# Designing a minibinder for an L,D-TPase catalytic domain-containing protein

The target was an L,D-TPase catalytic domain-containing protein from Candidatus Paracaedibacteraceae.

Target sequence: MNKLLLKRLVILFSLLGFPVYSEETTLKPGSVDRIVVEKSKRRLHLYCGDNVVKTYKVALGKNPIGHKEKEGDSRTPEGAYKISGKNPASQFHKSLRISYPNQQDILRAHQKYVKPGGDIMIHGLGKEFAMIGKMHSVYDWTLGCIAVSNQEMDEIYQLTKVGASIEIKA

Starting binder: QDLEDLTLEQLQLLELFIRFMGEAAEEAARRAANGDGPPRRIGEHEVPPEILREARREVKAIVEASQQ

Structure prediction before any mutation:
């Protein structure tokens, strides 16, 4: 569906009182090139260029304040990273890999004689807990990853390209 | 959706989920402290297989009970 036809359909749906989600759900796969996570607000924003196209409520690591310092601290990283890979068959449904640790994380951990950790992802809930849906995010429950519902993860997975930037703010 | 809108099954699953993830976090912390870090494929975000098997059994029991 071309953009002009999509805009006309969205306008018509708005006049009938339907939510205007169809333009967002018709975004091209891989069109998201930038992600911003606001840890203090528990929000994840998808960007196409300068435009926010989707926003999700997220759950963070069980120790959600401060930058991740070491393996096992259950902290969610802060800083600038990249989406380095995609996994369609995660134990948590689907996942996007975040490029934690970066070089600075590795050097800092090495100087303190700790392991920096790794395998920080954006992921869903998995099959067993899919019925919880969006209610999962009333609690920060991950080991450092950023979690959304399975349906939200399907959308994030489809829209986000490998190599997209991700900035994780306090 | 607010917590007030949860079915009994959904509330039971949420409570189990919180406990299950708490157990996984404690196990990850113990392994990190002892230098027995998980294999690379398990990582910090993955749950040890034995914990996951137990969670599956309990989920199955909750779902079956709610359908009786």
């Amino acid at each position: 569906m071309n953009k002009l036809l999509l805009k006309r359909l969205v306008i018509l749906f708005s006049l009938l009182g339907f939510p205007v989600y169809s333009e967002e759900t018709t975004l091209k796969p891989g069109s998201v090139d930038r992600i911003v996570v606001e840890k203090s607000k528990r929000r994840l924003h998808l960007y196409c260029g300068d435009n926010v196209v989707k926003t999700y409520k997220v759950a963070l690591g069980k120790n959600p304040i401060g930058h991740k310092e070491k393996e096992g601290d259950s902290r969610t990283p802060e800083g600038a990273y990249k989406i380095s890979g995609k996994n369609p068959a995660s134990q948590f449904h689907k996942s996007l890999r975040i490029s934690y640790p970066n070089q600075q994380d590795i050097l800092r951990a090495h100087q303190k004689y700790v392991k920096p950790g790794g395998d920080i992802m954006i992921h869903g809930l998995g099959k067993e807990f899919a019925m919880i849906g969006k209610m999962h995010s009333v609690y920060d429950w991950t080991l450092g990853c950023i979690a959304v519902s399975n349906q939200e993860m399907d959308e994030i997975y489809q829209l986000t390209k490998v190599g997209a930037s991700i900035e994780i703010k306090a | 959706q607010d917590l007030e809108d949860l079915t009994l099954e959904q509330l039971q699953l949420l409570e189990l989920f919180i406990r299950f993830m708490g157990e996984a976090a404690e196990e990850a912390a113990r392994r990190a402290a002892n230098g027995d870090g998980p294999p690379r494929r398990i990582g910090e975000h993955e749950v040890p297989p034995e914990i996951l098997r137990e969670a599956r059994r309990e989920v199955k029991a909750i779902v079956e009970a709610s359908q009786q």

Every structure and binding outcome here was computed, and none was measured.

## Helix 1 and the target's hydrophobic patch

Round 1 made three changes in the binder's first helix: Gln10Lys, Leu16Trp and Gly22Pro. Gln10 had hydrogen-bonded to the backbone of target Met131, Leu16 had rested on target Phe129, and Gly22 had grazed target Lys62. The variant was predicted to bind worse than its parent, the best design so far. It had no reliable docked structure, though a mid-helix proline, which cannot donate a backbone hydrogen bond, was a plausible cause.

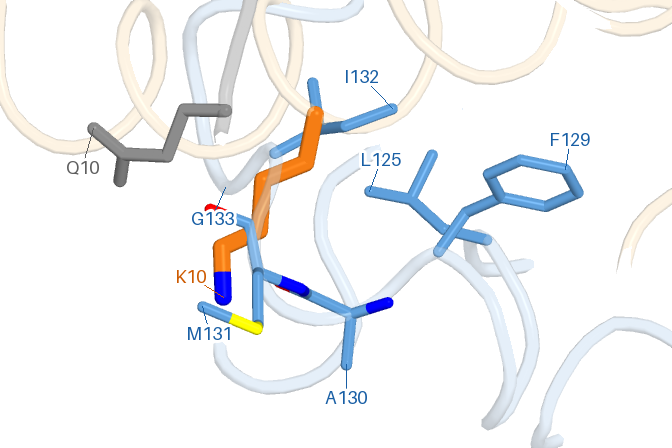
Gln10Lys is overlaid on the parent's pose near target Met131 and Ile132, with the old side chain gray, the new one orange and target residues blue. Here and below, any dashes link polar atoms that lie close in one sampled model; the text goes by what most predictions agree on, which may be fewer bonds.

Round 2 combined Asp2Glu, Phe17Ile and Met21Pro. Asp2 had only brushed target Met135, while Phe17 had nestled among target Phe129, Ile132 and Trp141, and Met21 had leaned on that same tryptophan. Together the changes weakened predicted binding. The binder could not be placed with confidence, and either losing the aromatic ring or putting proline in the helix could have been responsible.

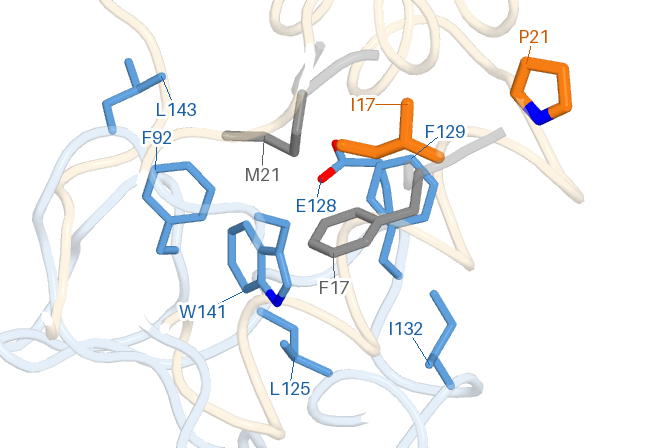
Phe17Ile and Met21Pro are overlaid on the parent's pose beside target Phe129, Ile132 and Trp141.

Round 3 tried Leu14Asp in helix 1, Glu44Asp in the loop and Val59Leu in helix 2. Leu14 had touched target Ile132, Glu44 had formed a salt bridge with target Lys68, and Val59 had met target Glu128 and Phe129. The computed verdict was detrimental. No dependable pose emerged, but a charge against isoleucine and a shorter reach to the lysine were both possible costs.

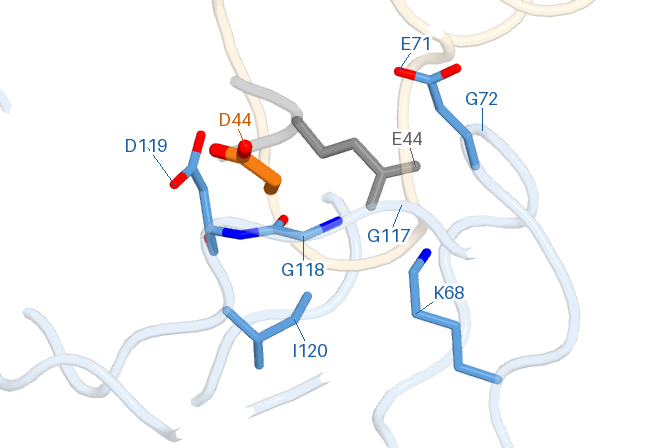
Glu44Asp is overlaid on the parent's pose near target Lys68, Gly72 and Asp119.

Round 4 brought Leu3His, Leu13Phe and Phe17Gln. Leu3 had lain against target Met135 and Val138, Leu13 against target Met131 and Ile132, and Phe17 against target Phe129, Ile132 and Trp141. This variant was modelled as a worse binder, so the starting design remained the parent. Its placement was uncertain, though making two hydrophobic contact residues more polar probably suited this greasy surface poorly.

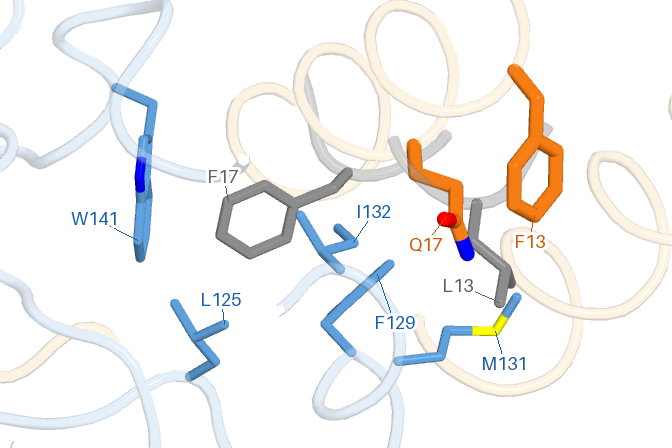
Phe17Gln and Leu13Phe appear with target Phe129, Met131, Ile132 and Trp141.

## The loop near target Cys145 and the adjoining stretch of helix 1

Round 5 introduced Leu6Met, Asp36Lys and His45Asp. Leu6 had touched target Met135, Asp36 had no steady partner, and His45 had sat against target Asp119, Met121 and Cys145. The changes strengthened predicted binding, and all three were carried forward.

Met6 kept the old contact and Lys36 found no lasting one. Asp45, however, hydrogen-bonded to target His123 and to the backbone of target Leu143, Gly144 and Cys145, while packing against target Phe92 and Thr142 as well. Helix 1 also gained packing. A run of backbone NH groups makes a good cradle for a carboxylate, so Asp45 was the likeliest contributor, although this round did not isolate it.

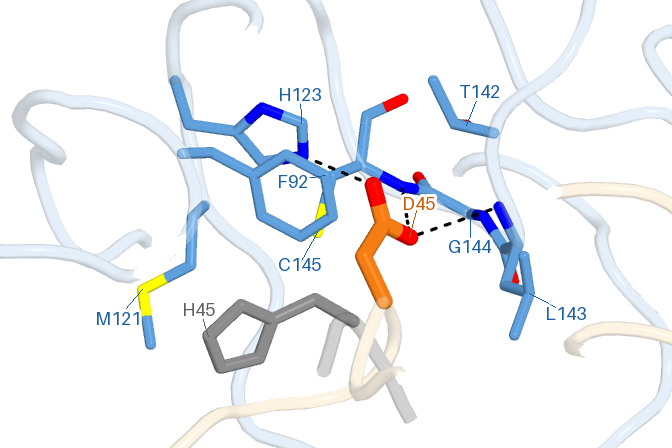
His45Asp is shown with target His123, Leu143, Gly144 and Cys145.

Round 6 paired Leu16Pro with two reversions, Lys36Asp and Asp45His. Leu16 had contacted target Phe129, Lys36 had no regular partner, and Asp45 had held its hydrogen bonds around target His123 and Cys145. The prediction was strongly detrimental, with no trustworthy pose. Losing the carboxylate and disrupting helix 1 were both reasonable explanations, and they could not be separated.

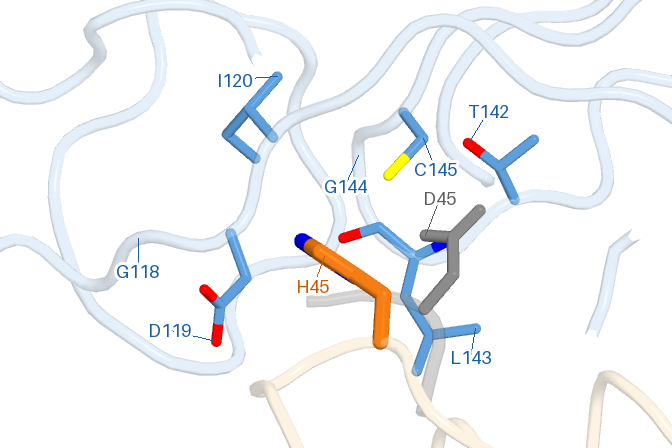
Asp45His is shown near target Asp119, Leu143 and Cys145.

Round 7 tested Leu3Gln, Ala28Val and Glu44Lys. Leu3 had covered target Met135 and Val138, and Ala28 had skimmed target Gly72 and Leu143. Glu44 had made a salt bridge to target Lys68 and hydrogen bonds to the backbone of target Gly72 and Asp119. The variant was expected to bind far worse than the parent. Its position was unresolved, but reversing a charge beside the target's lysine could have turned attraction into repulsion.

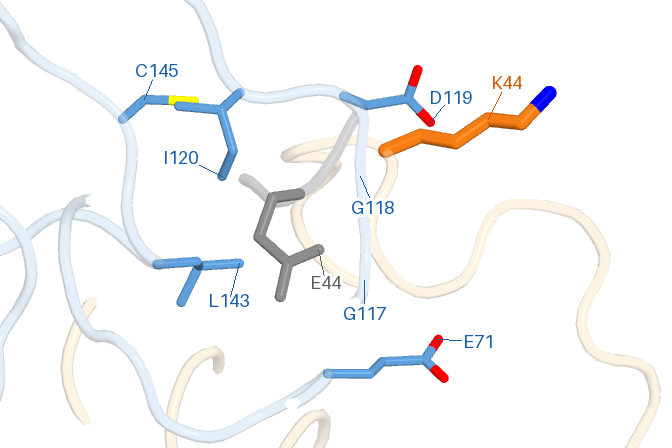
Glu44Lys appears among target Glu71, Gly118, Asp119 and Ile120.

Round 8 made Glu9Asp, Ala25Gln and Leu52Ala. Glu9 had rested on target Met131, Ala25 on target Lys62 and Leu143, and Leu52 on target Gln91. This set weakened modelled binding. Gln25 gained a hydrogen bond to target Ser74, but Asp9 lost steady contact, Ala52 hardly reached its partner, and Asp45 lost its bond to target Gly144. The scattered losses apparently outweighed the gain.

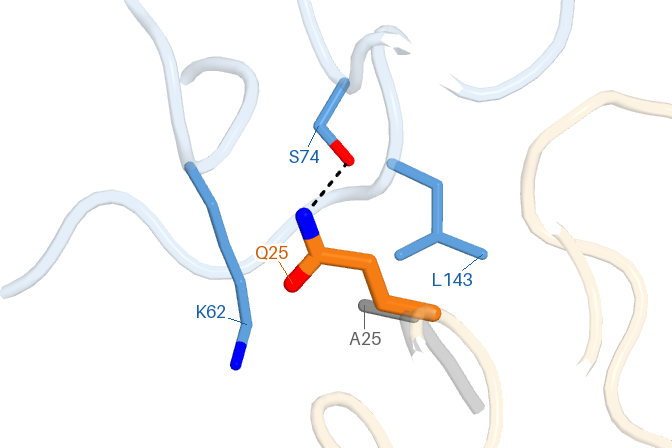
Ala25Gln is drawn with target Lys62, Ser74 and Leu143.

Round 9 combined Leu13Asp, Gly43Glu and Asp45Tyr. Leu13 had packed against target Met131 and Ile132, Gly43 had lightly touched target Asp119 and Met121, and Asp45 had occupied the pocket by target Cys145. The computed effect was severely detrimental. No credible complex formed in the prediction, perhaps because a carboxylate had been removed from a polar pocket and another added to a hydrophobic patch.

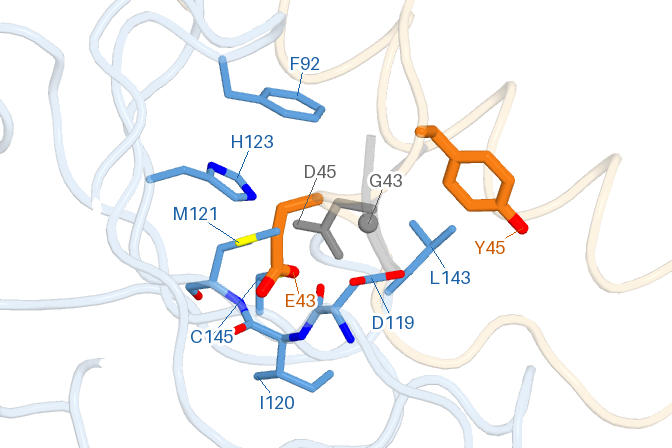
Asp45Tyr and Gly43Glu are overlaid on the parent's pose near target Asp119, His123 and Cys145.

Round 10 took Ala25Gln alone, replacing the methyl group that had fitted against target Lys62 and Leu143. The variant was a worse predicted binder than the parent. Gln25 kept both contacts and hydrogen-bonded to target Lys62 and Ser74, yet binder Phe17, Ile18 and Ala32 lost their packing on target Leu125, Trp141 and Glu71, respectively. The longer side chain probably nudged the helix out of place, costing more than the new bonds returned.

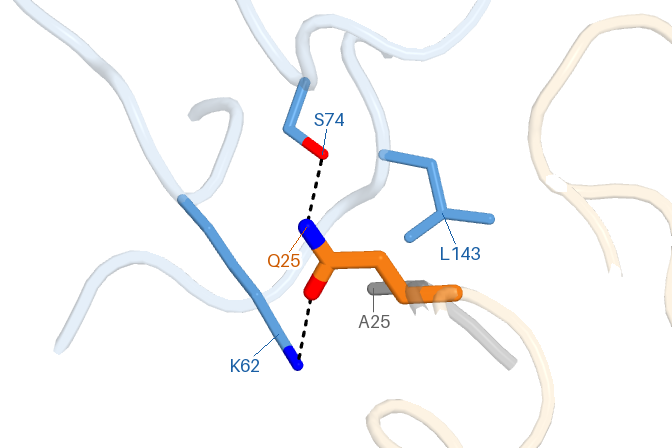
Ala25Gln sits beside target Lys62, Ser74 and Leu143.

## The helices facing target Glu71 and Glu128

Round 11 introduced Glu9Thr, Ala28Arg and Val59Ala. Glu9 had contacted target Met131, Ala28 had just reached target Gly72 and Leu143, and Val59 had pressed on target Glu128 and Phe129. The changes greatly strengthened predicted binding, and this variant became the parent.

Thr9 and Ala59 kept their predecessors' partners, while Arg28 formed a salt bridge with target Glu71. Binder Phe17 and Val47 picked up target Phe92, and binder Lys60 reached target Glu128, although binder Leu3 and Leu13 gave up some packing. The new charge pair and a closer seating of helix 2 may both have helped, but no single change could be credited.

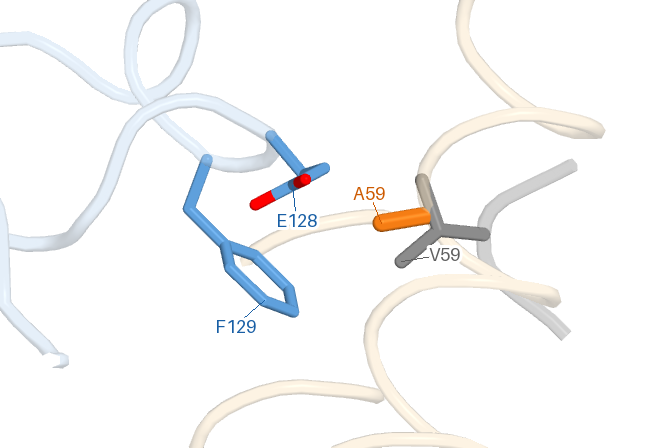
Val59Ala is shown against target Glu128 and Phe129.

Round 12 tried Ala59Tyr, where the alanine had lain against target Glu128 and Phe129. The modelled verdict was strongly detrimental. Tyr59 touched target Glu128 and hydrogen-bonded to its backbone, but no longer packed on the phenylalanine. Nearby, binder Lys60 and Val63 lost their hold on target Glu128 and Met131, suggesting that the large ring propped helix 2 away from the surface.

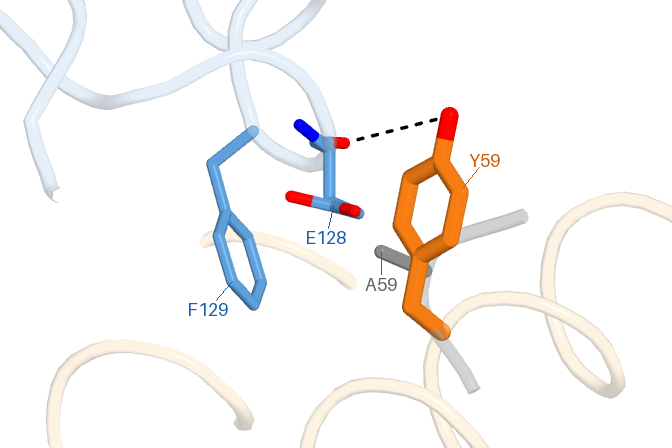
Ala59Tyr is shown against target Glu128 and Phe129.

Round 13 made Ala32Lys, at a helix 1 position that had packed against target Glu71. The variant was predicted to bind far worse than the parent. Lys32 only grazed the glutamate and formed no salt bridge, while binder Asp45 lost packing with target His123 and Thr142 and its hydrogen bond to target Cys145. Close fit seemed to matter more here than complementary charge, though the contacts did not explain how the effect reached the loop.

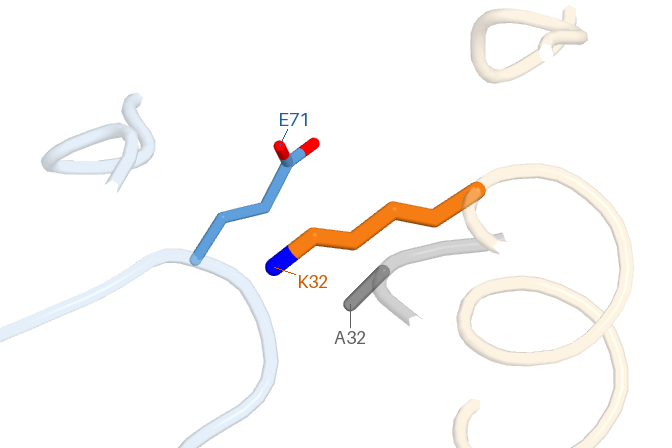
Ala32Lys is drawn next to target Glu71.

## The polar pocket and the surface around target Phe129

Round 14 tested Asp45Thr alone. The aspartate had hydrogen-bonded to target His123 and the target backbone from Leu143 to Cys145. The change weakened predicted binding. Thr45 made none of those bonds, instead bonding to target Gln91 and touching target Phe92, and binder Glu44 lost its packing on target Lys68. This supported the idea that the pocket favored a carboxylate over a merely small, polar group.

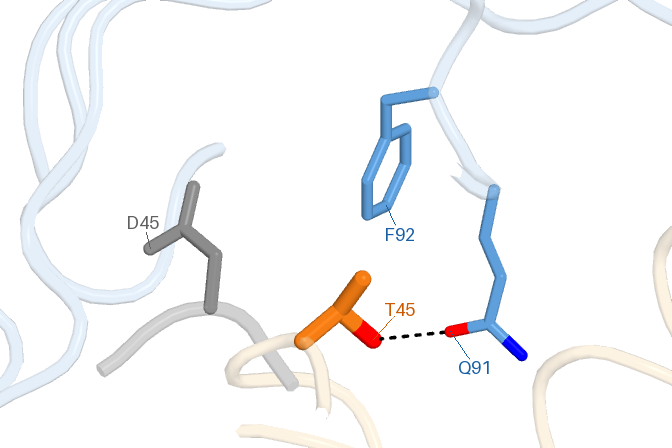
Asp45Thr appears with target Gln91 and Phe92, with the old binder overlaid on the new pose.

Round 15 combined Gln10Ile, Leu13Val and Leu14His. Gln10 had bonded to the backbone of target Met131 and Ile132, Leu13 had sat on target Phe129 and Ile132, and Leu14 had loosely bordered target Ile132, Met135, His136 and Val138. The prediction was heavily detrimental and gave no settled pose. Isoleucine cannot make glutamine's side-chain hydrogen bonds, and two beta-branched residues may also have destabilized the helix.

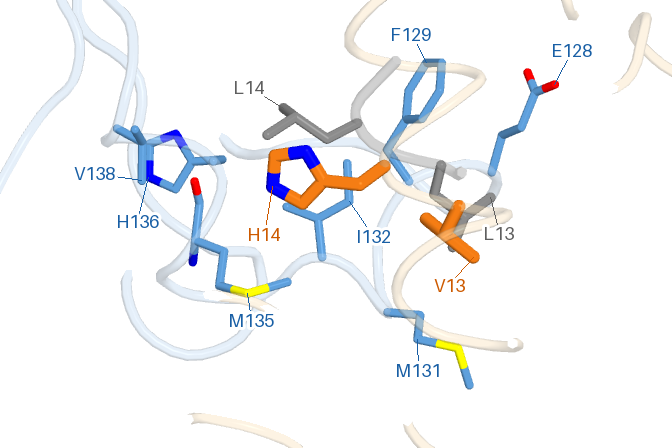
Leu13Val and Leu14His are shown near target Phe129, Ile132, Met135 and Val138.

Round 16 isolated Leu13Phe, replacing the leucine that had fitted against target Phe129 and Ile132. The variant was computed to be a far worse binder than the parent. Without a reliable pose the cause remained uncertain, but since phenylalanine is also hydrophobic, its size or shape was the likely problem.

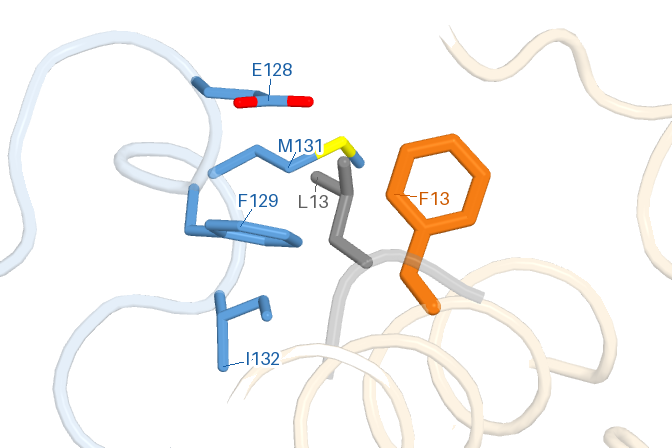
Leu13Phe is drawn with target Phe129, Met131 and Ile132.

Round 17 made Leu14Val, Phe20Leu and Arg41Met. Leu14 had made glancing contacts around target Ile132, and Phe20 had rested on target Phe129. Arg41 had formed a salt bridge with target Asp119 while lying near the like charge of target Arg97. The changes left predicted binding about the same and were not kept. Val14 packed on target Ile132 and Tyr139, Leu20 retained target Phe129, and Met41 brushed target Gly117 and Gly118. Losing an attraction along with a repulsion may have roughly balanced out.

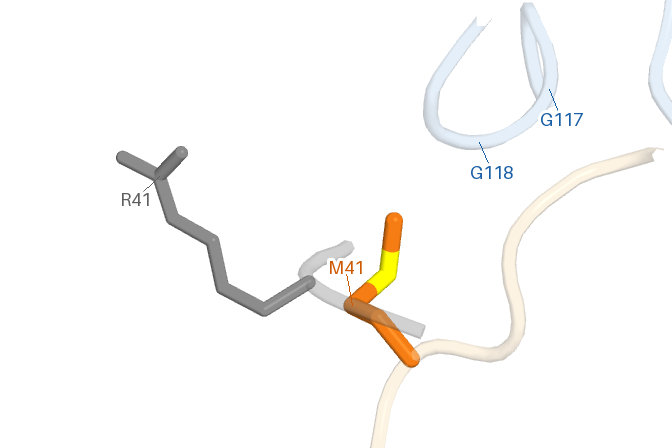
Arg41Met appears by target Gly117 and Gly118, with the old binder overlaid on the new pose.

Round 18 tried Lys60Arg in helix 2, where the lysine had touched target Glu128 without forming a salt bridge. The computed verdict was beneficial, and the change was kept. Arg60 made that salt bridge, and binder Leu14 gained packing on target Tyr139. Arginine's longer reach and broad guanidinium group probably met the carboxylate more easily.

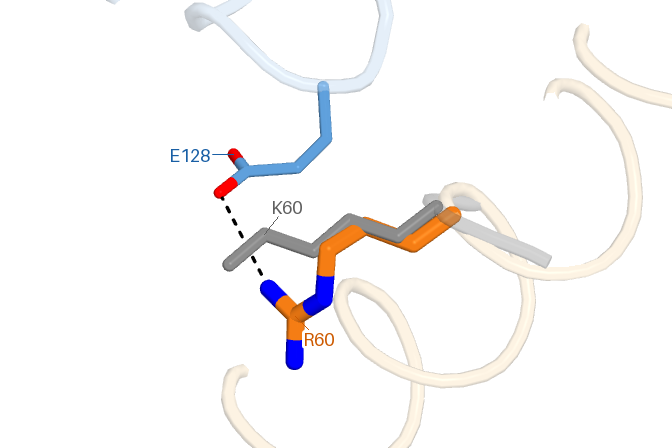
Lys60Arg is shown beside target Glu128.

## The interface as a whole

The best design overall came from round 18 and carried Leu6Met, Glu9Thr, Ala28Arg, Asp36Lys, His45Asp, Val59Ala and Lys60Arg. It had a confidently modelled interface and was predicted to bind far better than the start.

Final binder: QDLEDMTLTQLQLLELFIRFMGEAAEERARRAANGKGPPRRIGEDEVPPEILREARREARAIVEASQQ

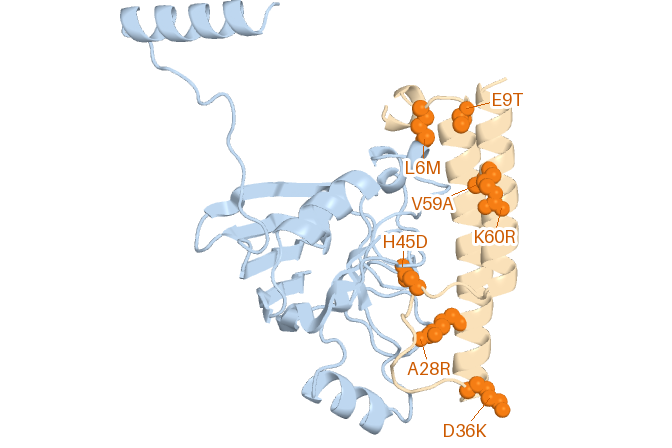
The whole final complex is shown with the target pale blue, the binder pale orange and the side chains that differ from the start as orange spheres.

In the binder's loop, the predictions favored aspartate at position 45, bonded to target His123 and the backbone from Leu143 to Cys145. Threonine did worse there, as did combinations containing histidine or tyrosine. Next door, binder Glu44 paired with target Lys68, though it was never changed alone.

Along helix 1, the favored designs set Leu13, Leu16, Phe17, Ile18 and Met21 against the target's hydrophobic patch around Phe129, Ile132, Tyr139 and Trp141, with binder Gln10 bonding to the backbone at its edge. Position 13 preferred leucine to phenylalanine, whereas positions 14 and 20 accepted smaller hydrophobic residues in one combination. Toward the target's acidic residues, the predictions favored arginine at binder position 60, joining Arg56 opposite target Glu128, and probably at position 28, opposite target Glu71.

They also favored keeping binder positions 25, 32 and 59 as small as alanine, since larger residues fared worse even when they added a hydrogen bond or an apparently matching charge. With the caution that these were tested only in combinations, the predictions argued against proline in helix 1, charged or polar replacements on its hydrophobic face, and a positive charge at position 44.